Designing an antibody Fv against an EFG/EF2 domain protein

The target is a translation elongation factor EFG/EF2 domain-containing protein from Actinomycetes, and the sequence used may be just one domain of it. The site spans several strands and their neighboring loops, where hydrophobic side chains lie among charged ones.

Target sequence: MTPLPVPVRDVRVRVRMNACCGPFALVVADFEPPGADGALEVVSAVSERRLPAEFLPALREGLLEGLGEVTAAVLITDGAFHEVDSSELGYRIAGREGGRAALVGAGLLPPREADALRWATWPGRPRPGRKRNRP

Starting antibody, VH and VL: VH: QVQLVQSGAEVKKPGSSVKVSCKASGYNFIGHYIHWVRQAPGQGLEWMGWILPYNGDTQYNEKFKGRVTITADKSTSTAYMELSSLRSEDTAVYYCARERLLTLYWGQGTTVTVSS VL: DIQMTQSPSSLSASVGDRVTITCKASQNINKFLAWYQQKPGKAPKSLISSADKLQSGVPSRFSGSGSGTDFTLTISSLQPEDFATYFCQQHKSESVTFGQGTKVEIK

Predicted complex (target, then binder):
Amino acid sequence: MTPLPVPVRDVRVRVRMNACCGPFALVVADFEPPGADGALEVVSAVSERRLPAEFLPALREGLLEGLGEVTAAVLITDGAFHEVDSSELGYRIAGREGGRAALVGAGLLPPREADALRWATWPGRPRPGRKRNRP
Amino acid sequence: QVQLVQSGAEVKKPGSSVKVSCKASGYNFIGHYIHWVRQAPGQGLEWMGWILPYNGDTQYNEKFKGRVTITADKSTSTAYMELSSLRSEDTAVYYCARERLLTLYWGQGTTVTVSS
Amino acid sequence: DIQMTQSPSSLSASVGDRVTITCKASQNINKFLAWYQQKPGKAPKSLISSADKLQSGVPSRFSGSGSGTDFTLTISSLQPEDFATYFCQQHKSESVTFGQGTKVEIK
């Protein structure tokens, strides 16, 4: 298990499928290096209204998928849910994208891996468009 | 075990500067924010700023108007706070604190006395 | 800046009493609130994070509640070692602010 080496803050994941009425989930999280036990720790600092606790297990499953063998402490700092469109699938997808975003942001994945993220943004996200050779 | 050990007490004259050190051990030093907080005698806690040692990013309380500089030395796992142009109202205990999940874990404190 | 206001500023209580301290934020801080205990001459000690998460090694007589702007620290049965000053802290913003403190004294 590899510890997340540095924090990645303000990872915002807004899952919204192209099809009408598809899964919706909005999660904002801070990722930090893990605590002493080296396990994934997920703590919610948002109200039930913003992120119902029933979705936290799915979010945790997604985070495990996205982070893989990397461990971290994760603080949920904001959320939104939609009574009709939100689902466990949406939050699992949000967790997976958030976890992958944290790996890119921490330098554990190449910057190009951000190109595969459909819904995640964060302050340091590599820009999709490149202007490499125009000084 | 996690420890933050601060430098010893200082007595300073008005107009001078003080630099307090905070040596960290038992955790990933570069991966966590370190805060500086002071407490004047008989008073509450006053946040001064933070640094992320990984990249040197800082945030300061505007009250100090550029008098405070927070730095970190990754090779020694030590953070520093320097306060310049000292006044008698800067007499306080100065704490460093490691942030984890938006909560602070404190060093033992350093007493700085500013007197003529 | 987000202002944090504690009530009361001080209180007197006996061992065994239920003590309640409140903290009010000037704007919504979700659950980005921590509680600290400070004894004279000592550094603050973290009691509660995220408004209601009890820190490791903290006795279960301590509890926190609240979300948004109104928060409460409760000591269900005050013990001699609990006479101290208690501070709340917000970290919703990149800057940190503390409440002014609540001194709990023996009656």

Numbering runs sequentially along each chain, rather than by an antibody scheme. All structures and binding effects here are computed, and would need experiments to confirm them.

In the starting model, VH Tyr33, Leu52 and Tyr54 meet the target loop that carries Val6, Pro7 and Arg9. In CDR-H3, VH Glu99 and Arg100 form salt bridges with target Arg9 and Glu41 respectively, the VH Leu101 backbone hydrogen-bonds to target Glu32, and VH Leu102 rests against target Leu75. VL Lys31 and Phe32 together cover target Ala45, Val46 and Thr77. Each trial is compared with the parent sequence, meaning the best design up to that point.

1. Q: What happens when VH p.Leu102Ile, in CDR-H3, is combined with VL p.Phe32Tyr/p.Ser50Asn, in CDR-L1 and CDR-L2? A: The predicted effect is negative, and the parent sequence stays. VH residue 102 leaves target Leu75 for Arg134. VL Tyr32 hydrogen-bonds to target Thr77 and also reaches Arg134, but gives up the phenylalanine's contact with Ala45. VL residue 50 only skims the target in either form. Lost hydrophobic packing may outweigh the new hydrogen bond, though no single mutation can be blamed.

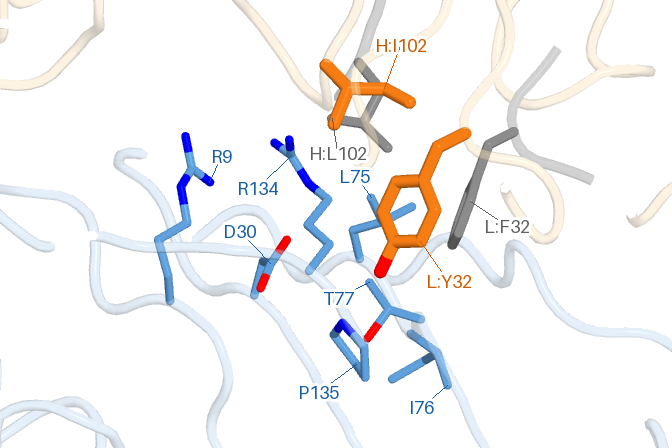
VL p.Phe32Tyr and VH p.Leu102Ile, with old side chains in gray, new ones in orange, and target residues including Leu75, Thr77 and Arg134 in blue. Throughout, dashed lines are the polar contacts of just the one model drawn; the text counts only contacts that most of the models share.

2. Q: How does VH p.Glu99Gln, which turns a CDR-H3 acid into an amide, affect the design? A: The variant is predicted to bind more weakly and is set aside. Glutamate forms a salt bridge with target Arg9, whereas glutamine finds no lasting contact. VH Tyr33 gains a hydrogen bond to Arg9, apparently without making up the loss. Since glutamate and glutamine are nearly the same size, the negative charge is probably what matters.

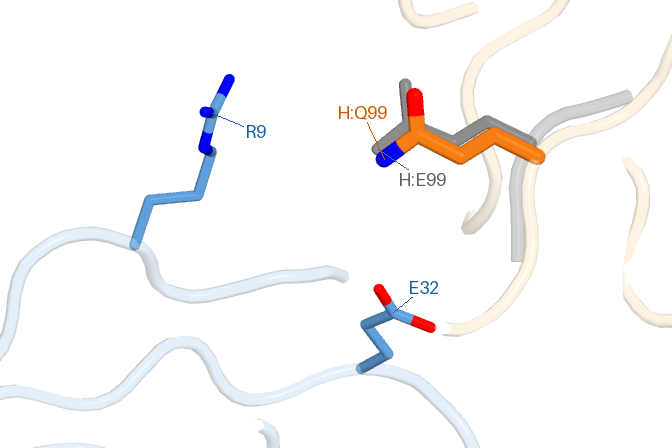
VH p.Glu99Gln beside target Arg9 and Glu32.

3. Q: What does a flexible, unbranched side chain do in VH p.Leu102Met? A: Predicted binding is about the same, so the parent sequence keeps leucine. Both side chains lie against target Leu75, which suggests that this hydrophobic contact does not depend on leucine's exact shape.

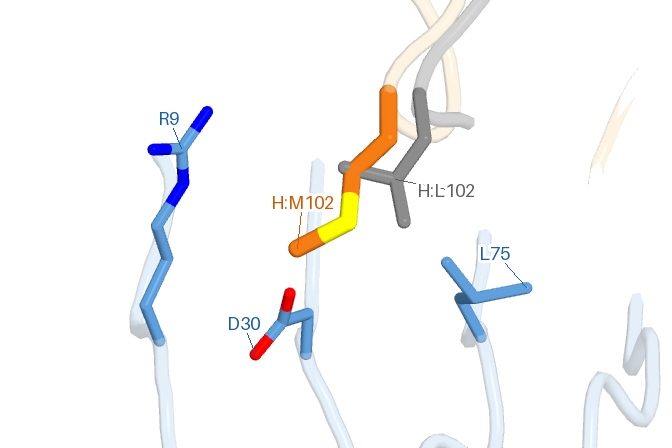
VH p.Leu102Met with target Arg9, Asp30 and Leu75.

4. Q: What comes of changing CDR-L3 with VL p.His91Gly/p.Ser93Pro/p.Glu94His? A: The set is computed to be favorable and enters the parent sequence. VL His91 only brushes target Arg9, and glycine makes no stable contact there. VL residue 93 has no steady partner before or after. VL Glu94 has none either, while His94 grazes target Arg9 and Asp10. Such faint contacts do not explain the gain. Glycine frees a backbone and proline restricts it, so loop shape may be involved, but the credit belongs to the set as a whole.

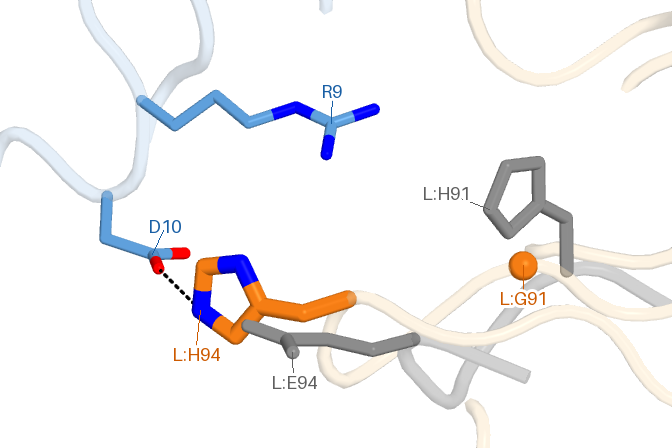
VL p.His91Gly/p.Glu94His near target Arg9 and Asp10.

5. Q: Does adding a negative charge to CDR-H1, with VH p.Asn28Asp, alter the prediction? A: The computed effect is neutral, and the mutation is not kept. Asparagine lightly touches target Pro5 and Pro33, and aspartate just reaches Pro5. The position appears to be at the rim of the interface, where a charge can remain in water.

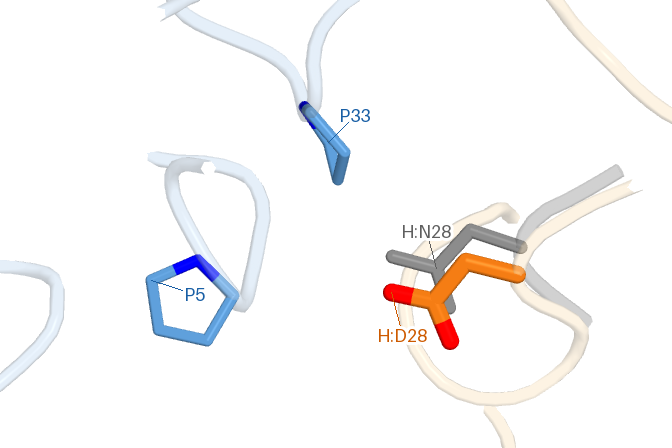
VH p.Asn28Asp with target Pro5 and Pro33.

6. Q: How does the design fare with VH p.Tyr33Leu, an aliphatic residue for an aromatic one in CDR-H1? A: It is predicted to bind far more weakly, so tyrosine stays. The ring lies against target Pro7 and Arg9, while leucine keeps only a glancing contact with Arg9. Elsewhere, VL Lys53 loses its contact with target Val43. Flat aromatic faces pair well with proline rings and arginine side chains, and leucine probably cannot supply a comparable surface.

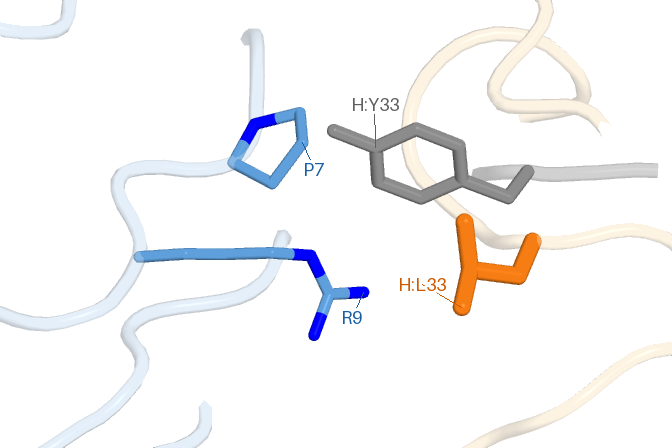
VH p.Tyr33Leu beside target Pro7 and Arg9.

7. Q: What follows from another proline in CDR-L3, VL p.Ser95Pro? A: The predicted effect is positive, and this variant becomes the parent sequence. Neither serine nor proline holds a contact with the target, but nearby VL Lys92 now settles against target Thr77. A plausible reading is that proline, by restricting the backbone, helps position its neighbors.

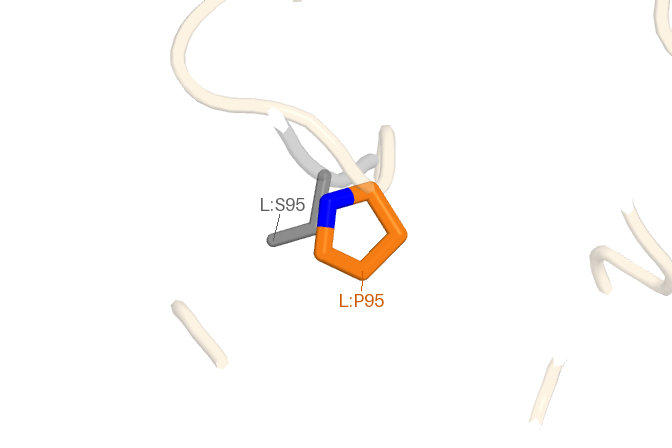
VL p.Ser95Pro, with no target residue near enough to be drawn.

8. Q: What is the effect of moving a side-chain branch in CDR-H3, as VH p.Leu101Ile does? A: The variant is less likely to bind, by the model, and is dropped. The backbone hydrogen bond to target Glu32 survives, but the side chain trades its packing against target Glu32 and Ala73 for Leu75. VL Lys31 also loses touch with target Val46. Isoleucine branches closer to the backbone than leucine does, which may keep it from filling the same space.

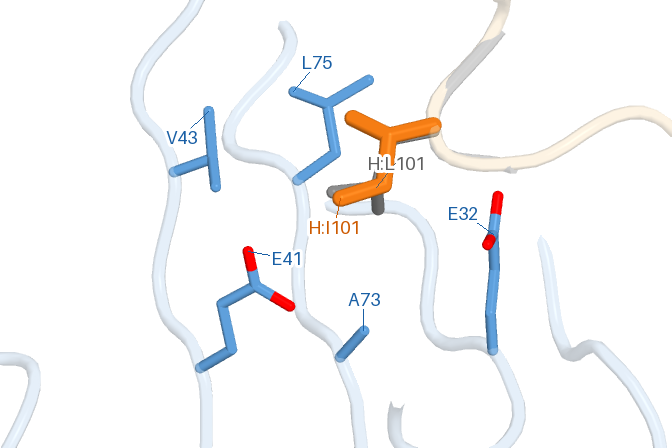
VH p.Leu101Ile among target Glu32, Glu41, Val43, Ala73 and Leu75.

9. Q: How does a hydrophobic residue behave in CDR-H1, in VH p.Asn28Ile? A: The model finds little difference, and asparagine remains. In the current parent sequence it rests on target Pro33, and isoleucine keeps that contact while adding target Pro3. Taken with the aspartate variant, this suggests that the position contributes little, even when it touches more of the target.

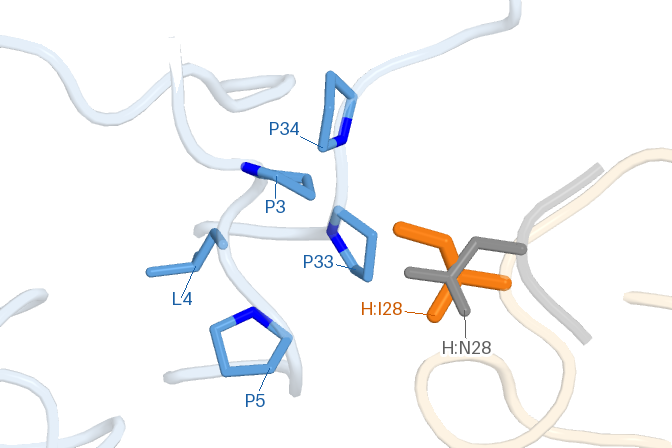
VH p.Asn28Ile near target Pro3, Pro5 and Pro33.

10. Q: What happens when VL p.Phe32Leu replaces an aromatic ring in CDR-L1? A: The design is predicted to bind more tightly and becomes the parent sequence. Leucine keeps the phenylalanine's contacts with target Ala45 and Thr77 and adds Leu75. VH Leu101 now reaches target Leu75 too, while VL Asn30 gains packing against target Val46 and a hydrogen bond to Asp78. The smaller side chain may let the surrounding loops sit closer to the strands. That would fit the setback with bulkier tyrosine in trial 1, although other mutations accompany it there.

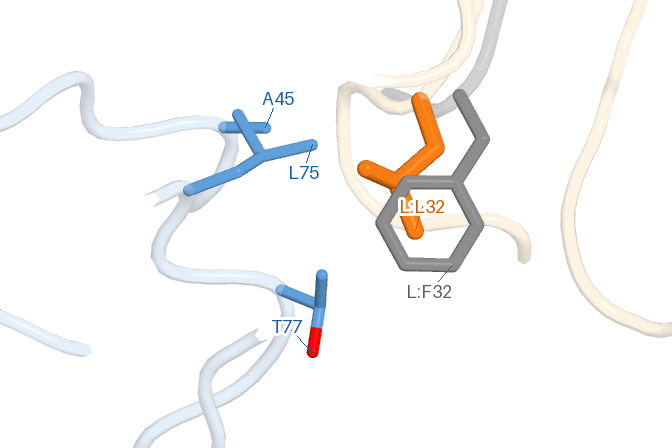
VL p.Phe32Leu with target Ala45, Leu75 and Thr77.

11. Q: What does shortening a CDR-H3 side chain do in VH p.Leu102Val? A: Expected binding hardly changes, and the parent sequence stands. Valine meets target Leu75 as leucine does, and VL Lys92 picks up a contact with target Asp30. Because valine branches next to the backbone just as isoleucine does, such branching alone is unlikely to explain trial 1.

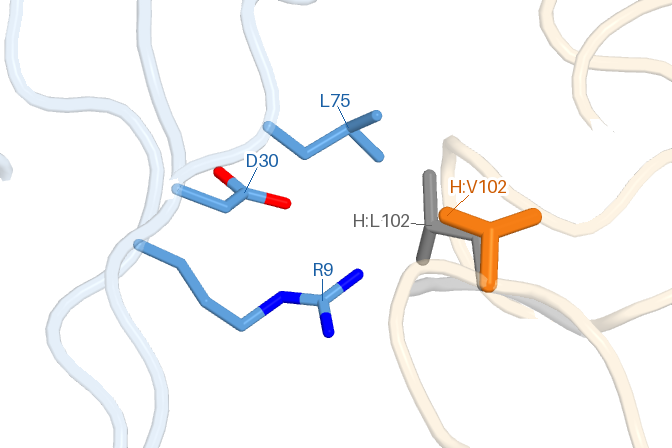
VH p.Leu102Val with target Arg9, Asp30 and Leu75.

12. Q: How does VH p.Leu52Val/p.Tyr54Thr, in CDR-H2, fare together with the reversal VL p.His94Glu? A: The combination is computed to be about neutral and is not carried forward. VH Val52 retains only a trace of leucine's contact with target Pro7, while VH Thr54 meets target Val6 as tyrosine does. VL residue 94 grazes target Arg9 either way. VL Leu32 loses target Leu75, and VL Lys92 loses target Thr77. The contacts do not explain why these losses cost so little. Unless the mutations offset one another, VL His94 is not essential to the gain in trial 4.

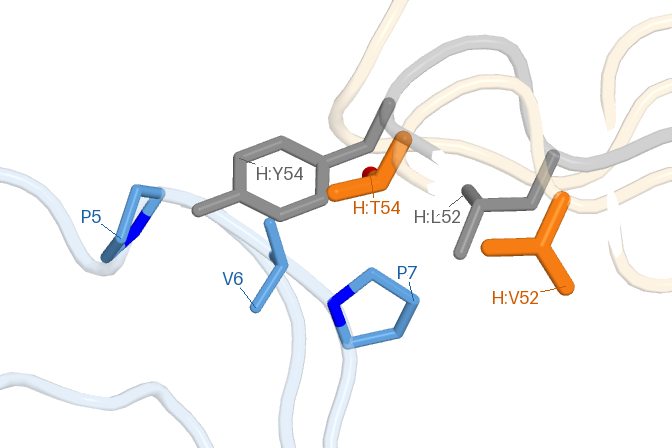
VH p.Leu52Val/p.Tyr54Thr along target Pro5, Val6 and Pro7.

13. Q: What results from VH p.Arg100His, which puts a shorter, mostly uncharged residue in CDR-H3? A: Predicted binding stays roughly level, and arginine is retained. The salt bridge with target Glu41 disappears, and histidine hydrogen-bonds to target Glu32 instead. The new bond may compensate, or the original bridge may be worth little. Comparison with trial 2 suggests that salt bridges need to be judged individually.

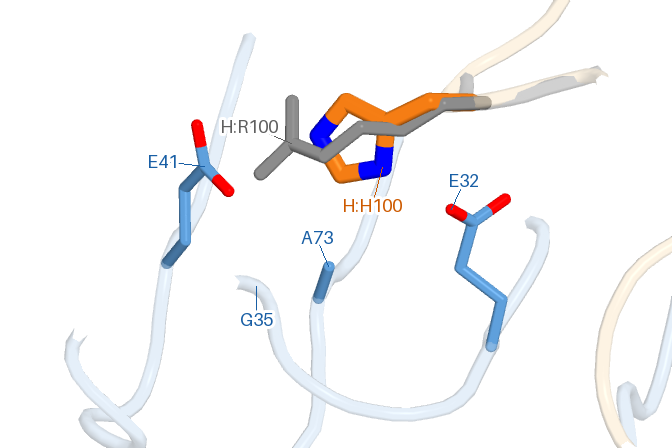
VH p.Arg100His near target Glu32, Gly35, Glu41 and Ala73.

14. Q: What is the outcome of VH p.Tyr33Val/p.Leu52Ile/p.Leu101Val, with a mutation in each VH CDR? A: The predicted effect is strongly negative, and the parent sequence is unchanged. VH Val33 scarcely reaches target Pro7 and Arg9, where tyrosine lies against both. VH Ile52 keeps target Pro7 and adds Val6. VH Val101 holds the backbone hydrogen bond to target Glu32 and the contact with Leu75, but exchanges packing against Glu32 and Ala73 for Val43. The effects cannot be separated here, though trials 6 and 8 point to VH positions 33 and 101 as likely contributors.

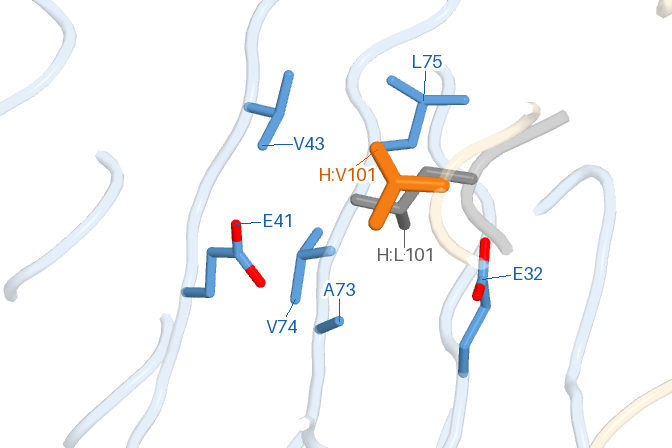
VH p.Leu101Val among target Glu32, Val43, Ala73 and Leu75.

15. Q: How does the design respond to a positive charge in CDR-H2, from VH p.Tyr54Lys? A: It is about as likely to bind, by the model, and tyrosine stays. Lysine takes over the contact with target Val6, presumably through the hydrocarbon part of its side chain. Threonine makes this contact too, so an aromatic ring seems unnecessary here.

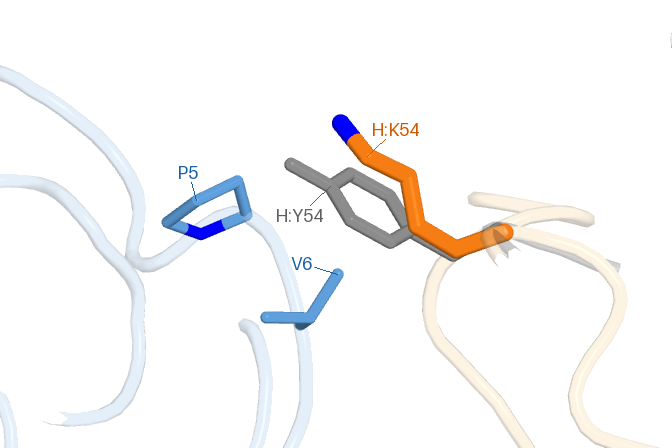
VH p.Tyr54Lys beside target Pro5 and Val6.

The best design overall is the one from trial 10, which also carries the mutations of trials 4 and 7. It pairs the original VH with VL p.Phe32Leu/p.His91Gly/p.Ser93Pro/p.Glu94His/p.Ser95Pro. By the model, it is far more likely to bind than the starting antibody, and its interface is predicted with confidence.

Final antibody: VH: QVQLVQSGAEVKKPGSSVKVSCKASGYNFIGHYIHWVRQAPGQGLEWMGWILPYNGDTQYNEKFKGRVTITADKSTSTAYMELSSLRSEDTAVYYCARERLLTLYWGQGTTVTVSS VL: DIQMTQSPSSLSASVGDRVTITCKASQNINKLLAWYQQKPGKAPKSLISSADKLQSGVPSRFSGSGSGTDFTLTISSLQPEDFATYFCQQGKPHPVTFGQGTKVEIK

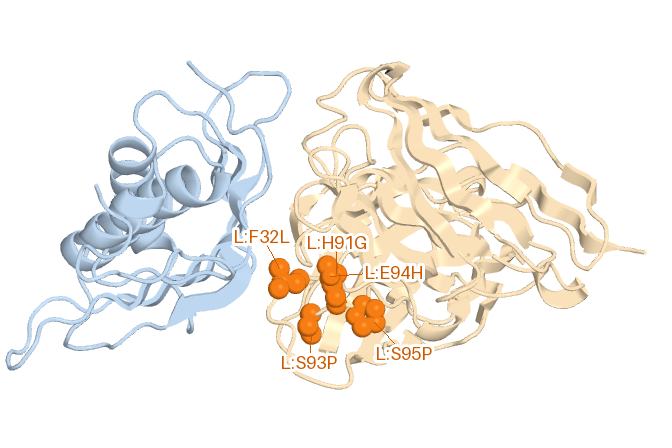
The whole final complex, with the target in pale blue, the antibody in pale orange, and side chains that differ from the start as orange spheres.

On VH, the predictions favor an aromatic Tyr33 against target Pro7 and Arg9, an acidic Glu99 paired with that same arginine, and Leu101 fitted against target Glu32, Ala73 and Leu75, with its backbone hydrogen-bonded to Glu32. VH position 102 can cover target Leu75 with leucine, methionine or valine. VH positions 28, 54 and 100 accept the alternatives tried without clear gain or loss.

On VL, the predictions favor leucine over an aromatic ring at position 32, facing target Ala45, Leu75 and Thr77. Beside it in the final model, VL Asn30 hydrogen-bonds to target Arg50, Asp78 and the Thr77 backbone, and VL Lys31 pairs backbone to backbone with target Ala45. The favored CDR-L3 contains glycine and prolines, which may help place VL Lys92 for its salt bridges with target Asp10 and Asp30, despite the like charge of target Arg9 nearby. The changes to avoid, by these predictions, are replacing the VH Tyr33 ring with a smaller aliphatic group, neutralizing VH Glu99, and putting a side chain that branches next to the backbone at VH position 101.